Scientist: The target is a bacterial DUF4387 domain-containing protein, possibly a single domain of it, and the binder is a 94-residue minibinder.

The target sequence is: MTKVRDVARYVRSKNAGPFWATLEIFCDTKEDYEKIKNSKVTARKIAELYNVDESKVKVFYVDNINVIKFSFPRSIPQGHKYENDMHFGQQYILLAETAL

The starting design is: SHRIYPTVGAIDEVLELHAPDPDAPEKVAALLDELAELIDQTRLSPADRERIGQDLDSIKADVLINGQQGIFDPAEVARSLRKIIRAYRALRAH

The two are predicted to dock like this:
Amino acid sequence: MTKVRDVARYVRSKNAGPFWATLEIFCDTKEDYEKIKNSKVTARKIAELYNVDESKVKVFYVDNINVIKFSFPRSIPQGHKYENDMHFGQQYILLAETAL
Amino acid sequence: SHRIYPTVGAIDEVLELHAPDPDAPEKVAALLDELAELIDQTRLSPADRERIGQDLDSIKADVLINGQQGIFDPAEVARSLRKIIRAYRALRAH
């Protein structure tokens, strides 16, 4: 079973301001990048992994540097039933462990 | 290396243009690559070099994405770079 972390050079997560999270997949080669780009790792998969609305997941393909970026809203008012419980320092791990 | 701060200065000059330079995102991305290579040649620990390099890679990706979308924000790039250079200075001092 091939996972994102087996093909990518590394996977990162970071905050984008107080309300957005970003995931980045960095690849060393065009072949590796295309393998992930053409896989099941899509905005829909991100929405499933991180419990967010697929329509609010932004996807950016940076072909010339072999990077895929996903951005989505992270913060939800305290007490809301779908408030995200994901630990910030581990956000990239869910994506990294995802099968292609 | 003695080339790190001159390279940061070159990035700052591109970011401070009064008139929009349509090539600014690509120029900044190339200088960020040079900066990442310079960081990798320093005496910082391998872990610290990797962390700073990854931070620079993330800025480069953002610069190219935002440039393609016509929402390139020089001030935001400068703030992000300043944070990284502050971290580098703190690590080098120890």
């Amino acid at each position: 079973m091939t996972k994102v972390r087996d093909v990518a050079r590394y996977v990162r997560s970071k905050n984008a301001g107080p309300f957005w999270a970003t995931l980045e997949i960095f690849c060393d080669t065009k072949e590796d990048y295309e393998k992930i780009k053409n896989s099941k790792v899509t905005a829909r998969k991100i929405a499933e992994l991180y419990n967010v609305d697929e329509s609010k997941v932004k996807v950016f393909y940076v072909d010339n540097i072999n990077v895929i970026k996903f951005s989505f809203p992270r913060s939800i008012p305290q007490g809301h039933k779908y408030e995200n419980d994901m630990h910030f320092g581990q956000q990239y791990i869910l994506l990294a462990e995802t099968a292609l | 290396s003695h080339r790190i701060y001159p390279t940061v200065g070159a990035i700052d000059e591109v970011l401070e243009l009064h008139a929009p330079d349509p090539d600014a995102p690509e120029k900044v991305a190339a200088l960020l690559d040079e900066l990442a290579e310079l960081i990798d040649q320093t005496r910082l620990s391998p872990a610290d070099r990797e962390r700073i390099g990854q931070d620079l890679d993330s800025i480069k990706a953002d610069v190219l994405i935002n440039g393609q979308q016509g929402i390139f924000d020089p001030a935001e790039v400068a703030r992000s770079l300043r944070k990284i250079i502050r971290a580098y200075r703190a690590l080098r001092a120890h």

Where do they meet?

Colleague: The binder's third helix lies across the target's strands, meeting the charged Arg9, Arg12, Lys14, Glu24 and Lys69 and the more hydrophobic Tyr10, Phe26, Phe60, Val62 and Ile65. All structures and binding changes here are computational predictions, not observations.

Scientist: The first trial makes Ser1Pro in a binder loop and Ile85Glu in helix 4. Neither original residue has a steady target contact. What happens?

Colleague: The pair ranks higher than the start and becomes the running best. The new residues make no lasting contact either, so the interface doesn't explain the gain.

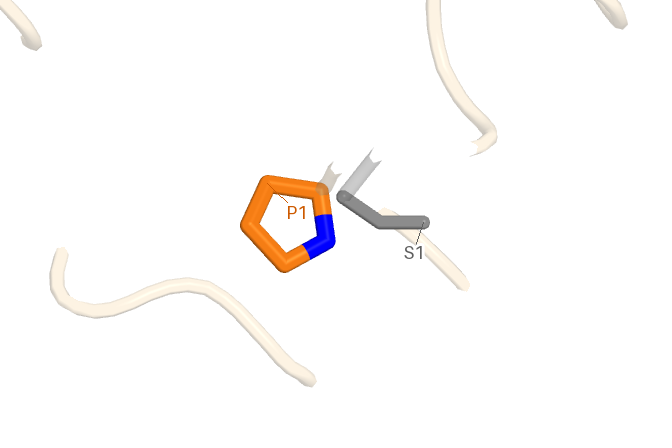
Ser1Pro, with no target residue near enough to draw; close-ups show old side chains in gray, new ones in orange and target residues in blue. Throughout, dashed lines are the polar contacts of just the one model drawn; some don't hold up in repeat predictions, and the text doesn't count them.

Scientist: Next come Ser58Asp and Asp62Glu in helix 3. Ser58 hydrogen-bonds to target Lys14 and Glu24, while Asp62 forms salt bridges with Lys14 and Lys69, close to Glu24.

Colleague: This is computed to be strongly unfavorable, and the binder has no reliable placement. Aspartate at 58 may repel target Glu24, or the longer glutamate may fit poorly between the lysines.

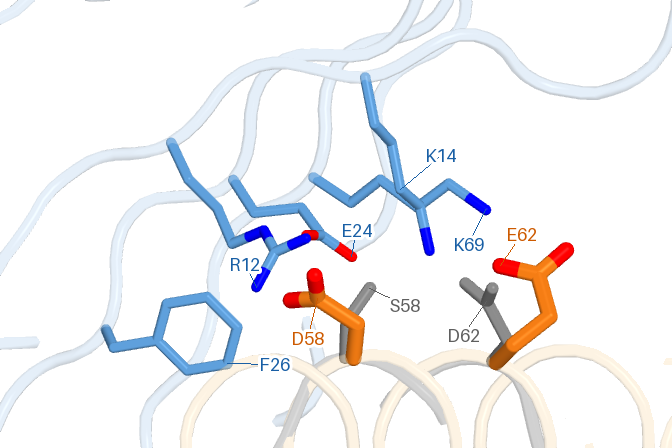
Ser58Asp and Asp62Glu overlaid on the earlier pose, near target Lys14, Glu24 and Lys69.

Scientist: What about Gln54Lys with Ala61Leu, on the same helix? Gln54 rests against target Tyr10 and has a backbone hydrogen bond with Arg12. Ala61 only grazes target Glu24, Ile65 and Val67.

Colleague: They come out far behind in the prediction, with no dependable pose. Lysine might be repelled by target Arg12, or leucine might be too long.

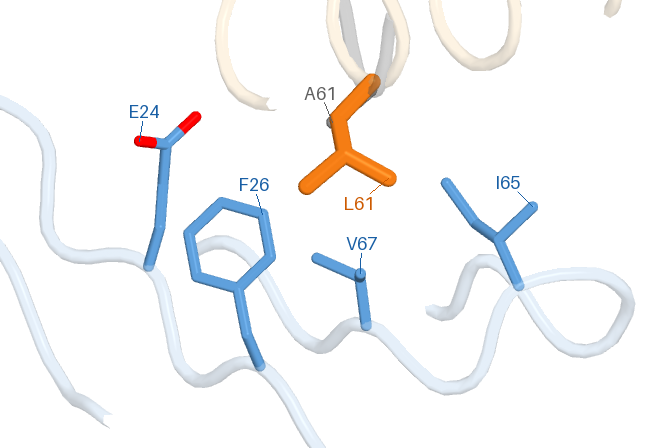
Ala61Leu overlaid on the earlier pose, near target Glu24, Phe26, Ile65 and Val67.

Scientist: Asp62Gln and Ile65Trp change the binder's partner for target Lys14 and Lys69, and its isoleucine lying against target Phe60, Val62 and Lys69. How do they fare?

Colleague: Far lower in rank than the running best. The docking becomes uncertain, so I can only suspect the lost negative charge, the bulky tryptophan, or both.

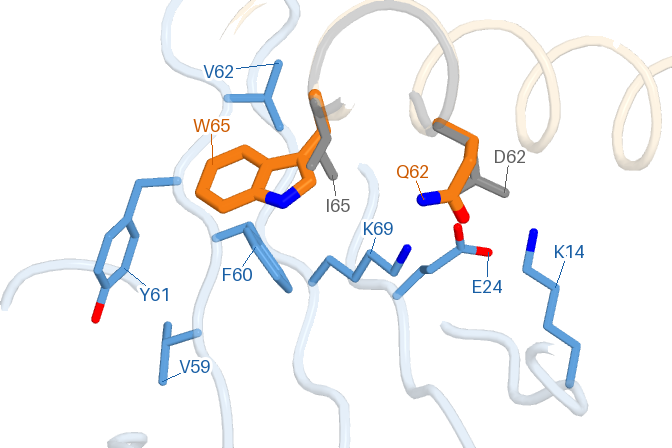
Asp62Gln and Ile65Trp overlaid on the earlier pose, near target Lys14, Phe60, Val62 and Lys69.

Scientist: Then Asp57Glu comes with Ala61Lys. Asp57 has a salt bridge to target Arg9, a hydrogen bond to Tyr10 and contact with Phe26, whereas Ala61 hardly reaches the target.

Colleague: The combination is predicted to be very harmful, and no convincing complex emerges. An extra methylene could misalign the acid at 57, and lysine at 61 could push a charge against hydrophobic residues.

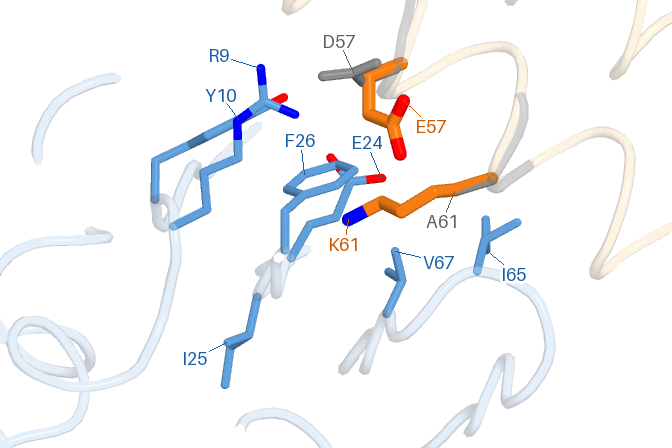
Asp57Glu and Ala61Lys overlaid on the earlier pose, near target Arg9, Tyr10, Phe26 and Val67.

Scientist: And Ala61Val with Asp62Phe, replacing that lightly touching alanine and the aspartate between the target's lysines?

Colleague: That variant ranks far lower, again without a trustworthy pose. Phenylalanine cannot form the salt bridges, which may matter, but this trial can't separate the two substitutions.

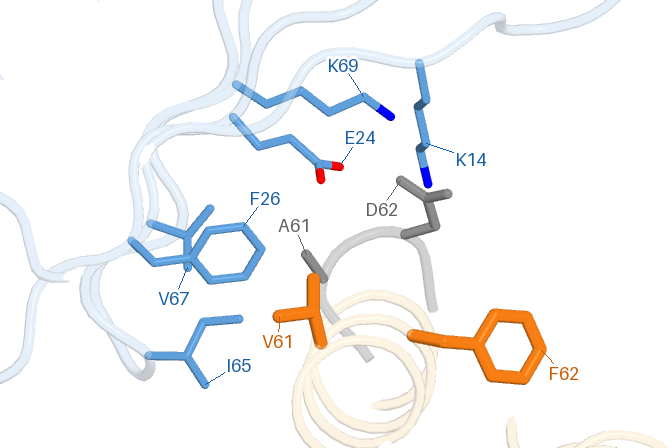
Ala61Val and Asp62Phe with target Lys14, Glu24, Phe26, Val67 and Lys69.

Scientist: Arg49Ile and Leu64Val are also in helix 3. Arg49 has no steady target partner, and Leu64 sits against target Val62 and Ile65.

Colleague: Together they are computed to be favorable, and both are carried forward. Val64 touches the same residues as leucine, and Ile49 stays out of the interface, so the contacts offer no clear reason.

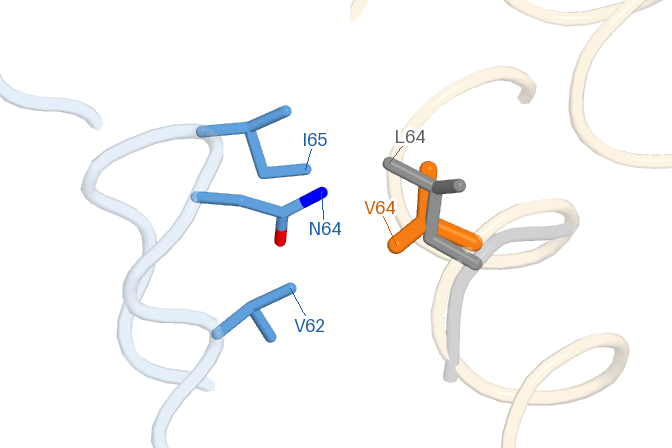
Leu64Val with target Val62, Asn64 and Ile65.

Scientist: What if Val64Leu restores the leucine beside target Val62 and Ile65, along with Glu26Ala in helix 2 and Arg79Glu in helix 4, both outside the interface?

Colleague: The trio comes out behind in the prediction. Leucine keeps valine's partners and the other two gain none, leaving the cause unclear.

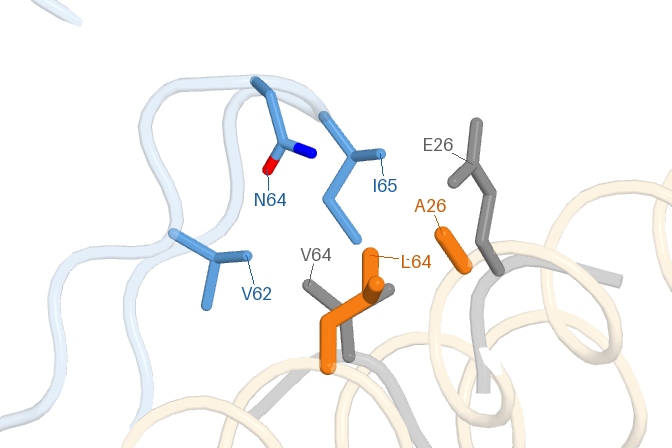
Val64Leu and Glu26Ala, with target Val62, Asn64 and Ile65.

Scientist: Val64Leu is then paired with Pro20Glu, at a loop position with no regular target contact.

Colleague: This also ranks lower, so the running best keeps Val64. The contacts are unchanged. Losing proline might loosen the loop, or leucine might suit this design less well.

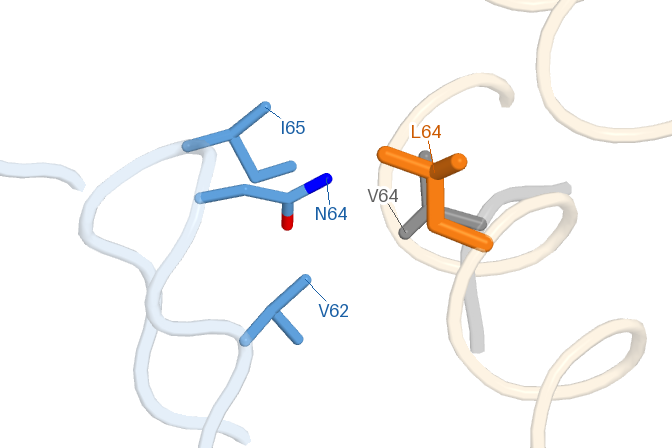
Val64Leu beside target Val62, Asn64 and Ile65.

Scientist: How does Gln54Phe do alone, replacing the glutamine that meets target Tyr10 and Arg12?

Colleague: It is predicted to be very harmful, leaving the binder's placement uncertain. Although target Tyr10 is aromatic, the spot may need something slimmer or more polar than a phenyl ring.

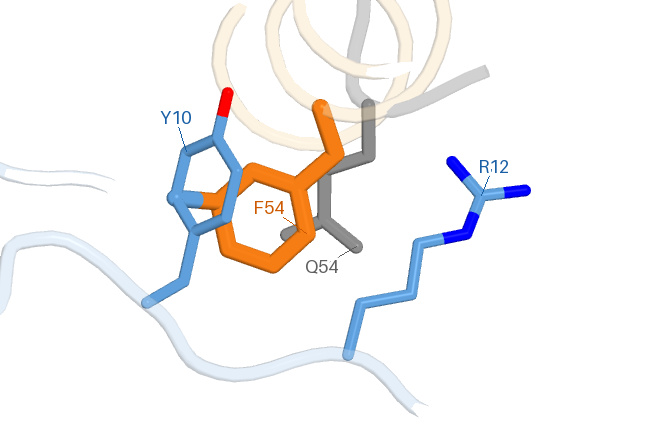
Gln54Phe with target Tyr10 and Arg12.

Scientist: Gln54Met changes that same glutamine, together with Ala61Trp, where alanine skims target Glu24, Phe26, Ile65 and Val67.

Colleague: The prediction puts this far behind, with no reliable pose. Tryptophan plausibly overfills the space under the helix, though methionine may contribute.

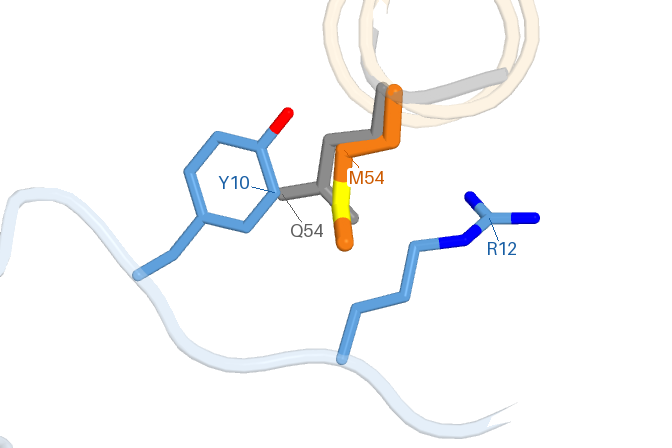
Gln54Met overlaid on the earlier pose, near target Tyr10 and Arg12.

Scientist: And Ala61Val by itself, starting from those same faint contacts?

Colleague: It is predicted to be helpful and joins the running best. Valine settles against target Phe26 and Val67, probably filling a small hydrophobic gap. Binder Gln54 now also leans on target Arg12, and Ser58 trades its hydrogen bond to Lys14 for one to Arg12. This suggests Asp62Phe was the problem in the earlier pairing.

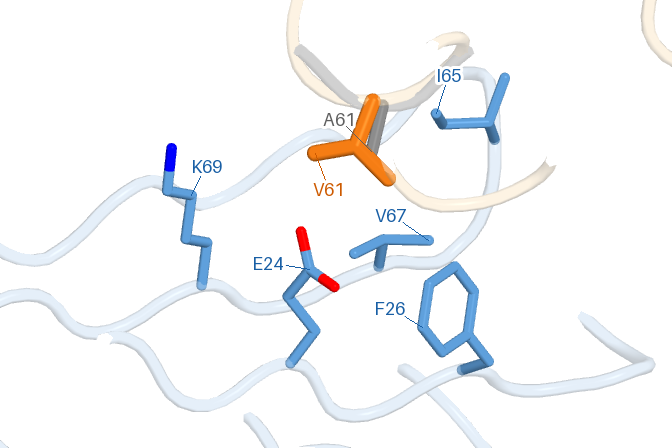
Ala61Val with target Glu24, Phe26, Ile65, Val67 and Lys69.

Scientist: Asp21Glu is in a loop and Leu81Met in helix 4. Neither position holds a target contact. What is the result?

Colleague: The pair ranks higher, and both are kept. They still don't engage the target, so any explanation, such as an effect on the binder's own fold, is a guess.

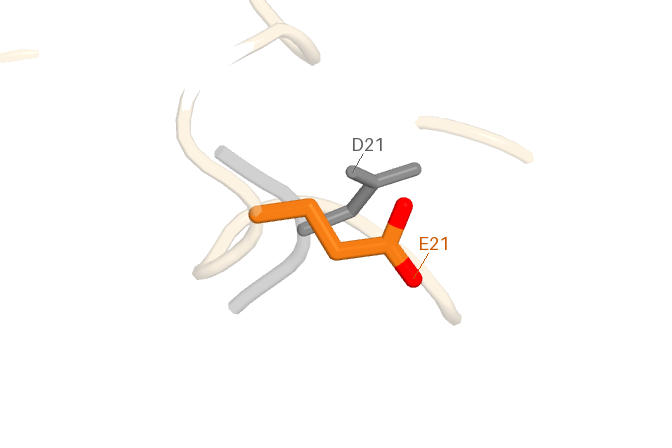
Asp21Glu, with no target residue near enough to draw.

Scientist: Val61Ala now puts alanine back where valine meets target Phe26 and Val67.

Colleague: The reversal is computed to be strongly unfavorable. Alanine only brushes the surface, Gln54 loses its packing against target Arg12, and Ser58 switches back to target Lys14. That supports the idea that valine fills a gap and helps seat the helix.

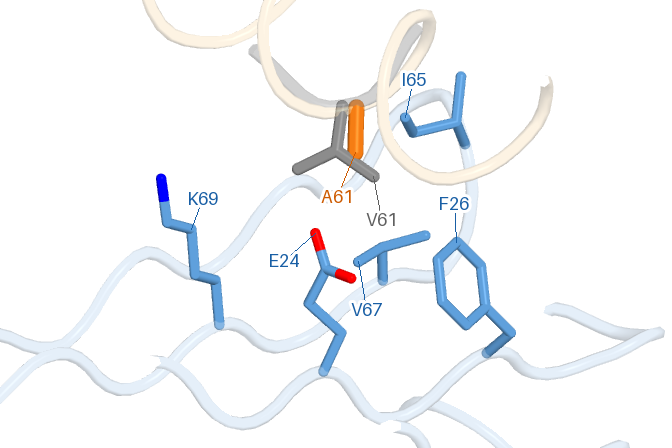
Val61Ala with target Glu24, Phe26, Ile65, Val67 and Lys69.

Scientist: What of Gln54Glu, turning the amide beside target Tyr10 and Arg12 into an acid?

Colleague: It ranks far lower. The packing and backbone hydrogen bond both remain, so contacts don't account for it. Perhaps partly burying a charge costs more than the nearby arginine repays.

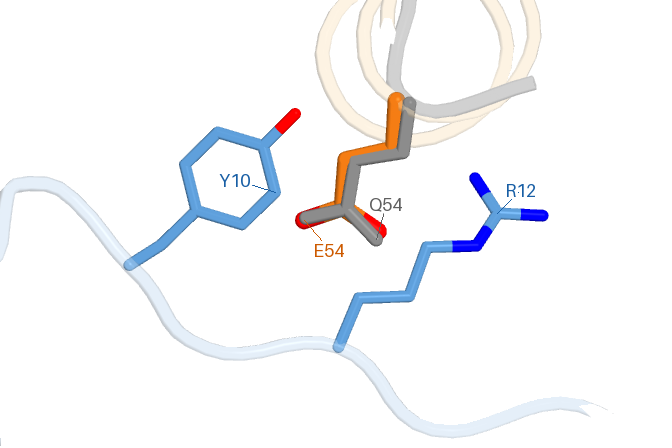
Gln54Glu with target Tyr10 and Arg12.

Scientist: Asp57Asn goes from acid to amide, at the position touching target Arg9, Tyr10 and Phe26.

Colleague: That comes out far behind in the prediction. Asparagine keeps the hydrogen bond to Tyr10 and the contact with Phe26 but loses the salt bridge to Arg9, so the charge appears to be important.

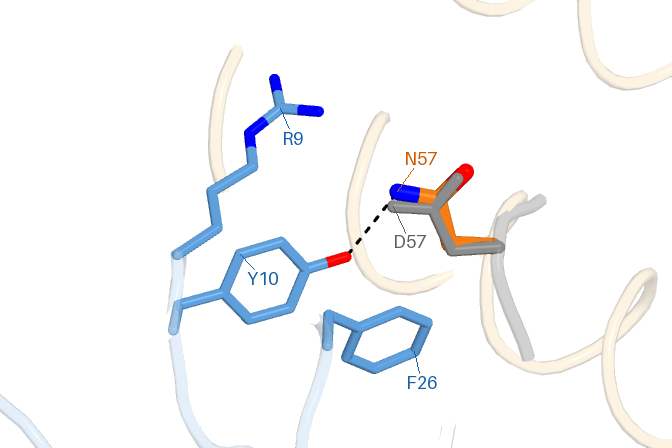
Asp57Asn with target Arg9, Tyr10 and Phe26.

Scientist: Now take Asp55Asn, Lys60Tyr and Val61Ile in helix 3. Asp55 forms a salt bridge with target Arg12, Lys60 lies against target Ile65, and Val61 against target Phe26 and Val67.

Colleague: The set is predicted to be very harmful. Asn55 only hydrogen-bonds to Arg12, Tyr60 keeps lysine's partner, and Ile61 additionally reaches target Glu24 and Ile65. Binder Asp12 and Leu17 pick up target Lys14 and Phe60, respectively. However, Gln54 and Ser58 lose their hydrogen bonds to Arg12, and Val64 leaves target Ile65. The weakened network around Arg12 may outweigh the added packing, though no single substitution can be blamed.

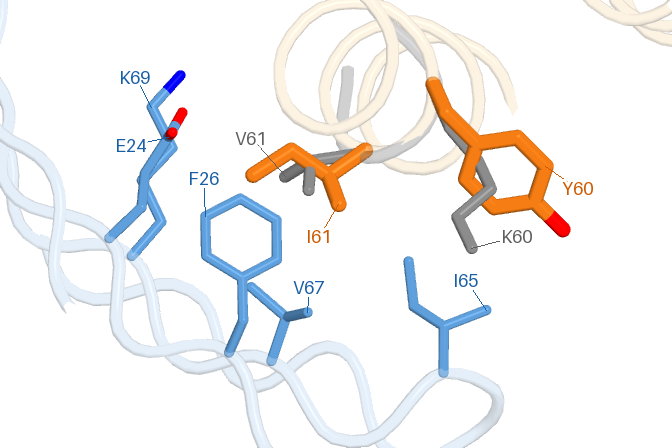
Val61Ile and Lys60Tyr with target Glu24, Phe26, Ile65, Val67 and Lys69.

Scientist: Another trial combines Val64Leu, next to target Val62 and Ile65, with Arg79Glu and Ser80Ala, both off the interface in helix 4.

Colleague: This one comes out ahead in the prediction and becomes the running best. Leu64 keeps the same partners, and the other two still have none. Elsewhere, binder Asp12 gains a salt bridge to target Lys14, Leu17 meets target Phe60, and His18 meets target Trp20, while Gln68 loses a hydrogen bond to target Asn64. The broader interface may explain the gain. Ser80Ala is the only substitution not seen before, but the surrounding design has changed too, so it can't take sole credit.

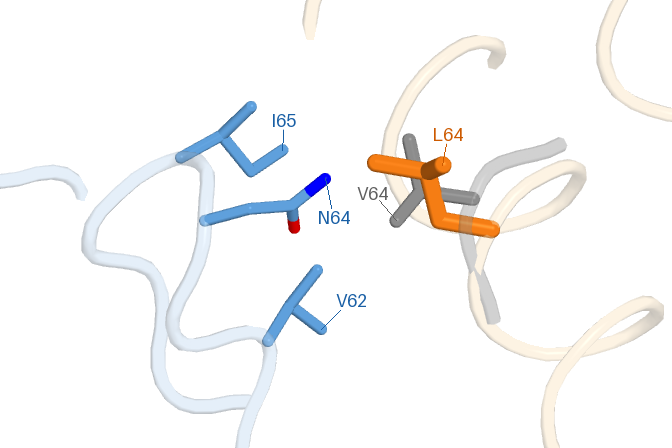
Val64Leu with target Val62, Asn64 and Ile65.

Scientist: And Glu16Leu, in a binder loop that just brushes target Ala16 and Gly17?

Colleague: It is predicted to be harmless, ranking about level, and the running best stays as it is. Leucine rests on Ala16, but that small contact apparently adds little.

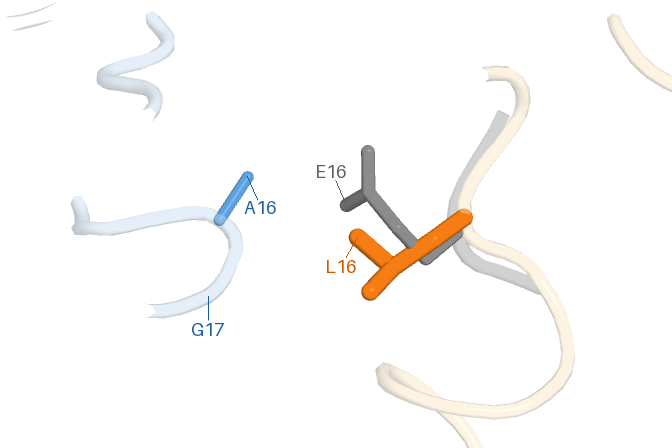
Glu16Leu with target Ala16 and Gly17.

Scientist: Which design is best overall?

Colleague: It carries Ser1Pro, Asp21Glu, Arg49Ile, Ala61Val, Arg79Glu, Ser80Ala, Leu81Met and Ile85Glu, with position 64 back at leucine. It ranks far higher than the start, and its interface is predicted with confidence.

Its sequence is: PHRIYPTVGAIDEVLELHAPEPDAPEKVAALLDELAELIDQTRLSPADIERIGQDLDSIKVDVLINGQQGIFDPAEVAEAMRKIERAYRALRAH

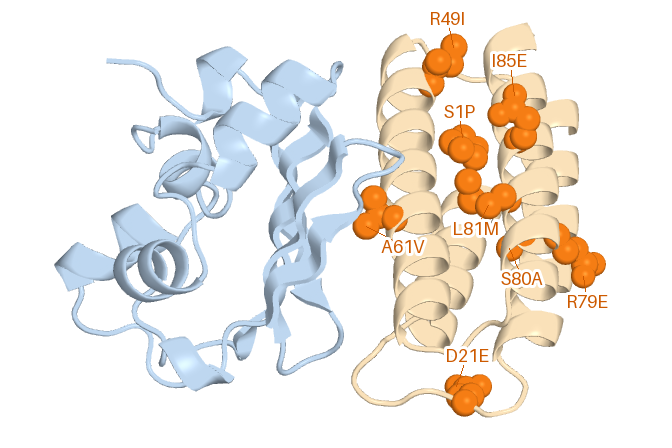
The final complex, with the target pale blue, the binder pale orange and side chains that differ from the start as orange spheres.

Scientist: So what does this target want from a binder?

Colleague: The predictions favor a helix that matches both its charges and its hydrophobic surface. Single substitutions give the clearest evidence: an acid at 57 facing target Arg9, neutral glutamine at 54 against target Tyr10 and Arg12, and compact valine at 61 over target Phe26 and Val67.

Combined substitutions suggest keeping Asp55 for target Arg12, small polar Ser58 for target Arg12 and Glu24, Asp62 for target Lys69, and binder Ile65 against target Phe60 and Val62. Position 64 takes leucine or valine, depending on context. Binder Asp12, Leu17 and His18 extend the modelled interface, though none is tested directly.

The predictions disfavor neutralizing Asp57, placing an acid or a phenyl ring at 54, and shrinking Val61. Less certainly, they argue against an acid at 58, replacing Asp55 or Asp62, and larger side chains at binder positions 61 and 65.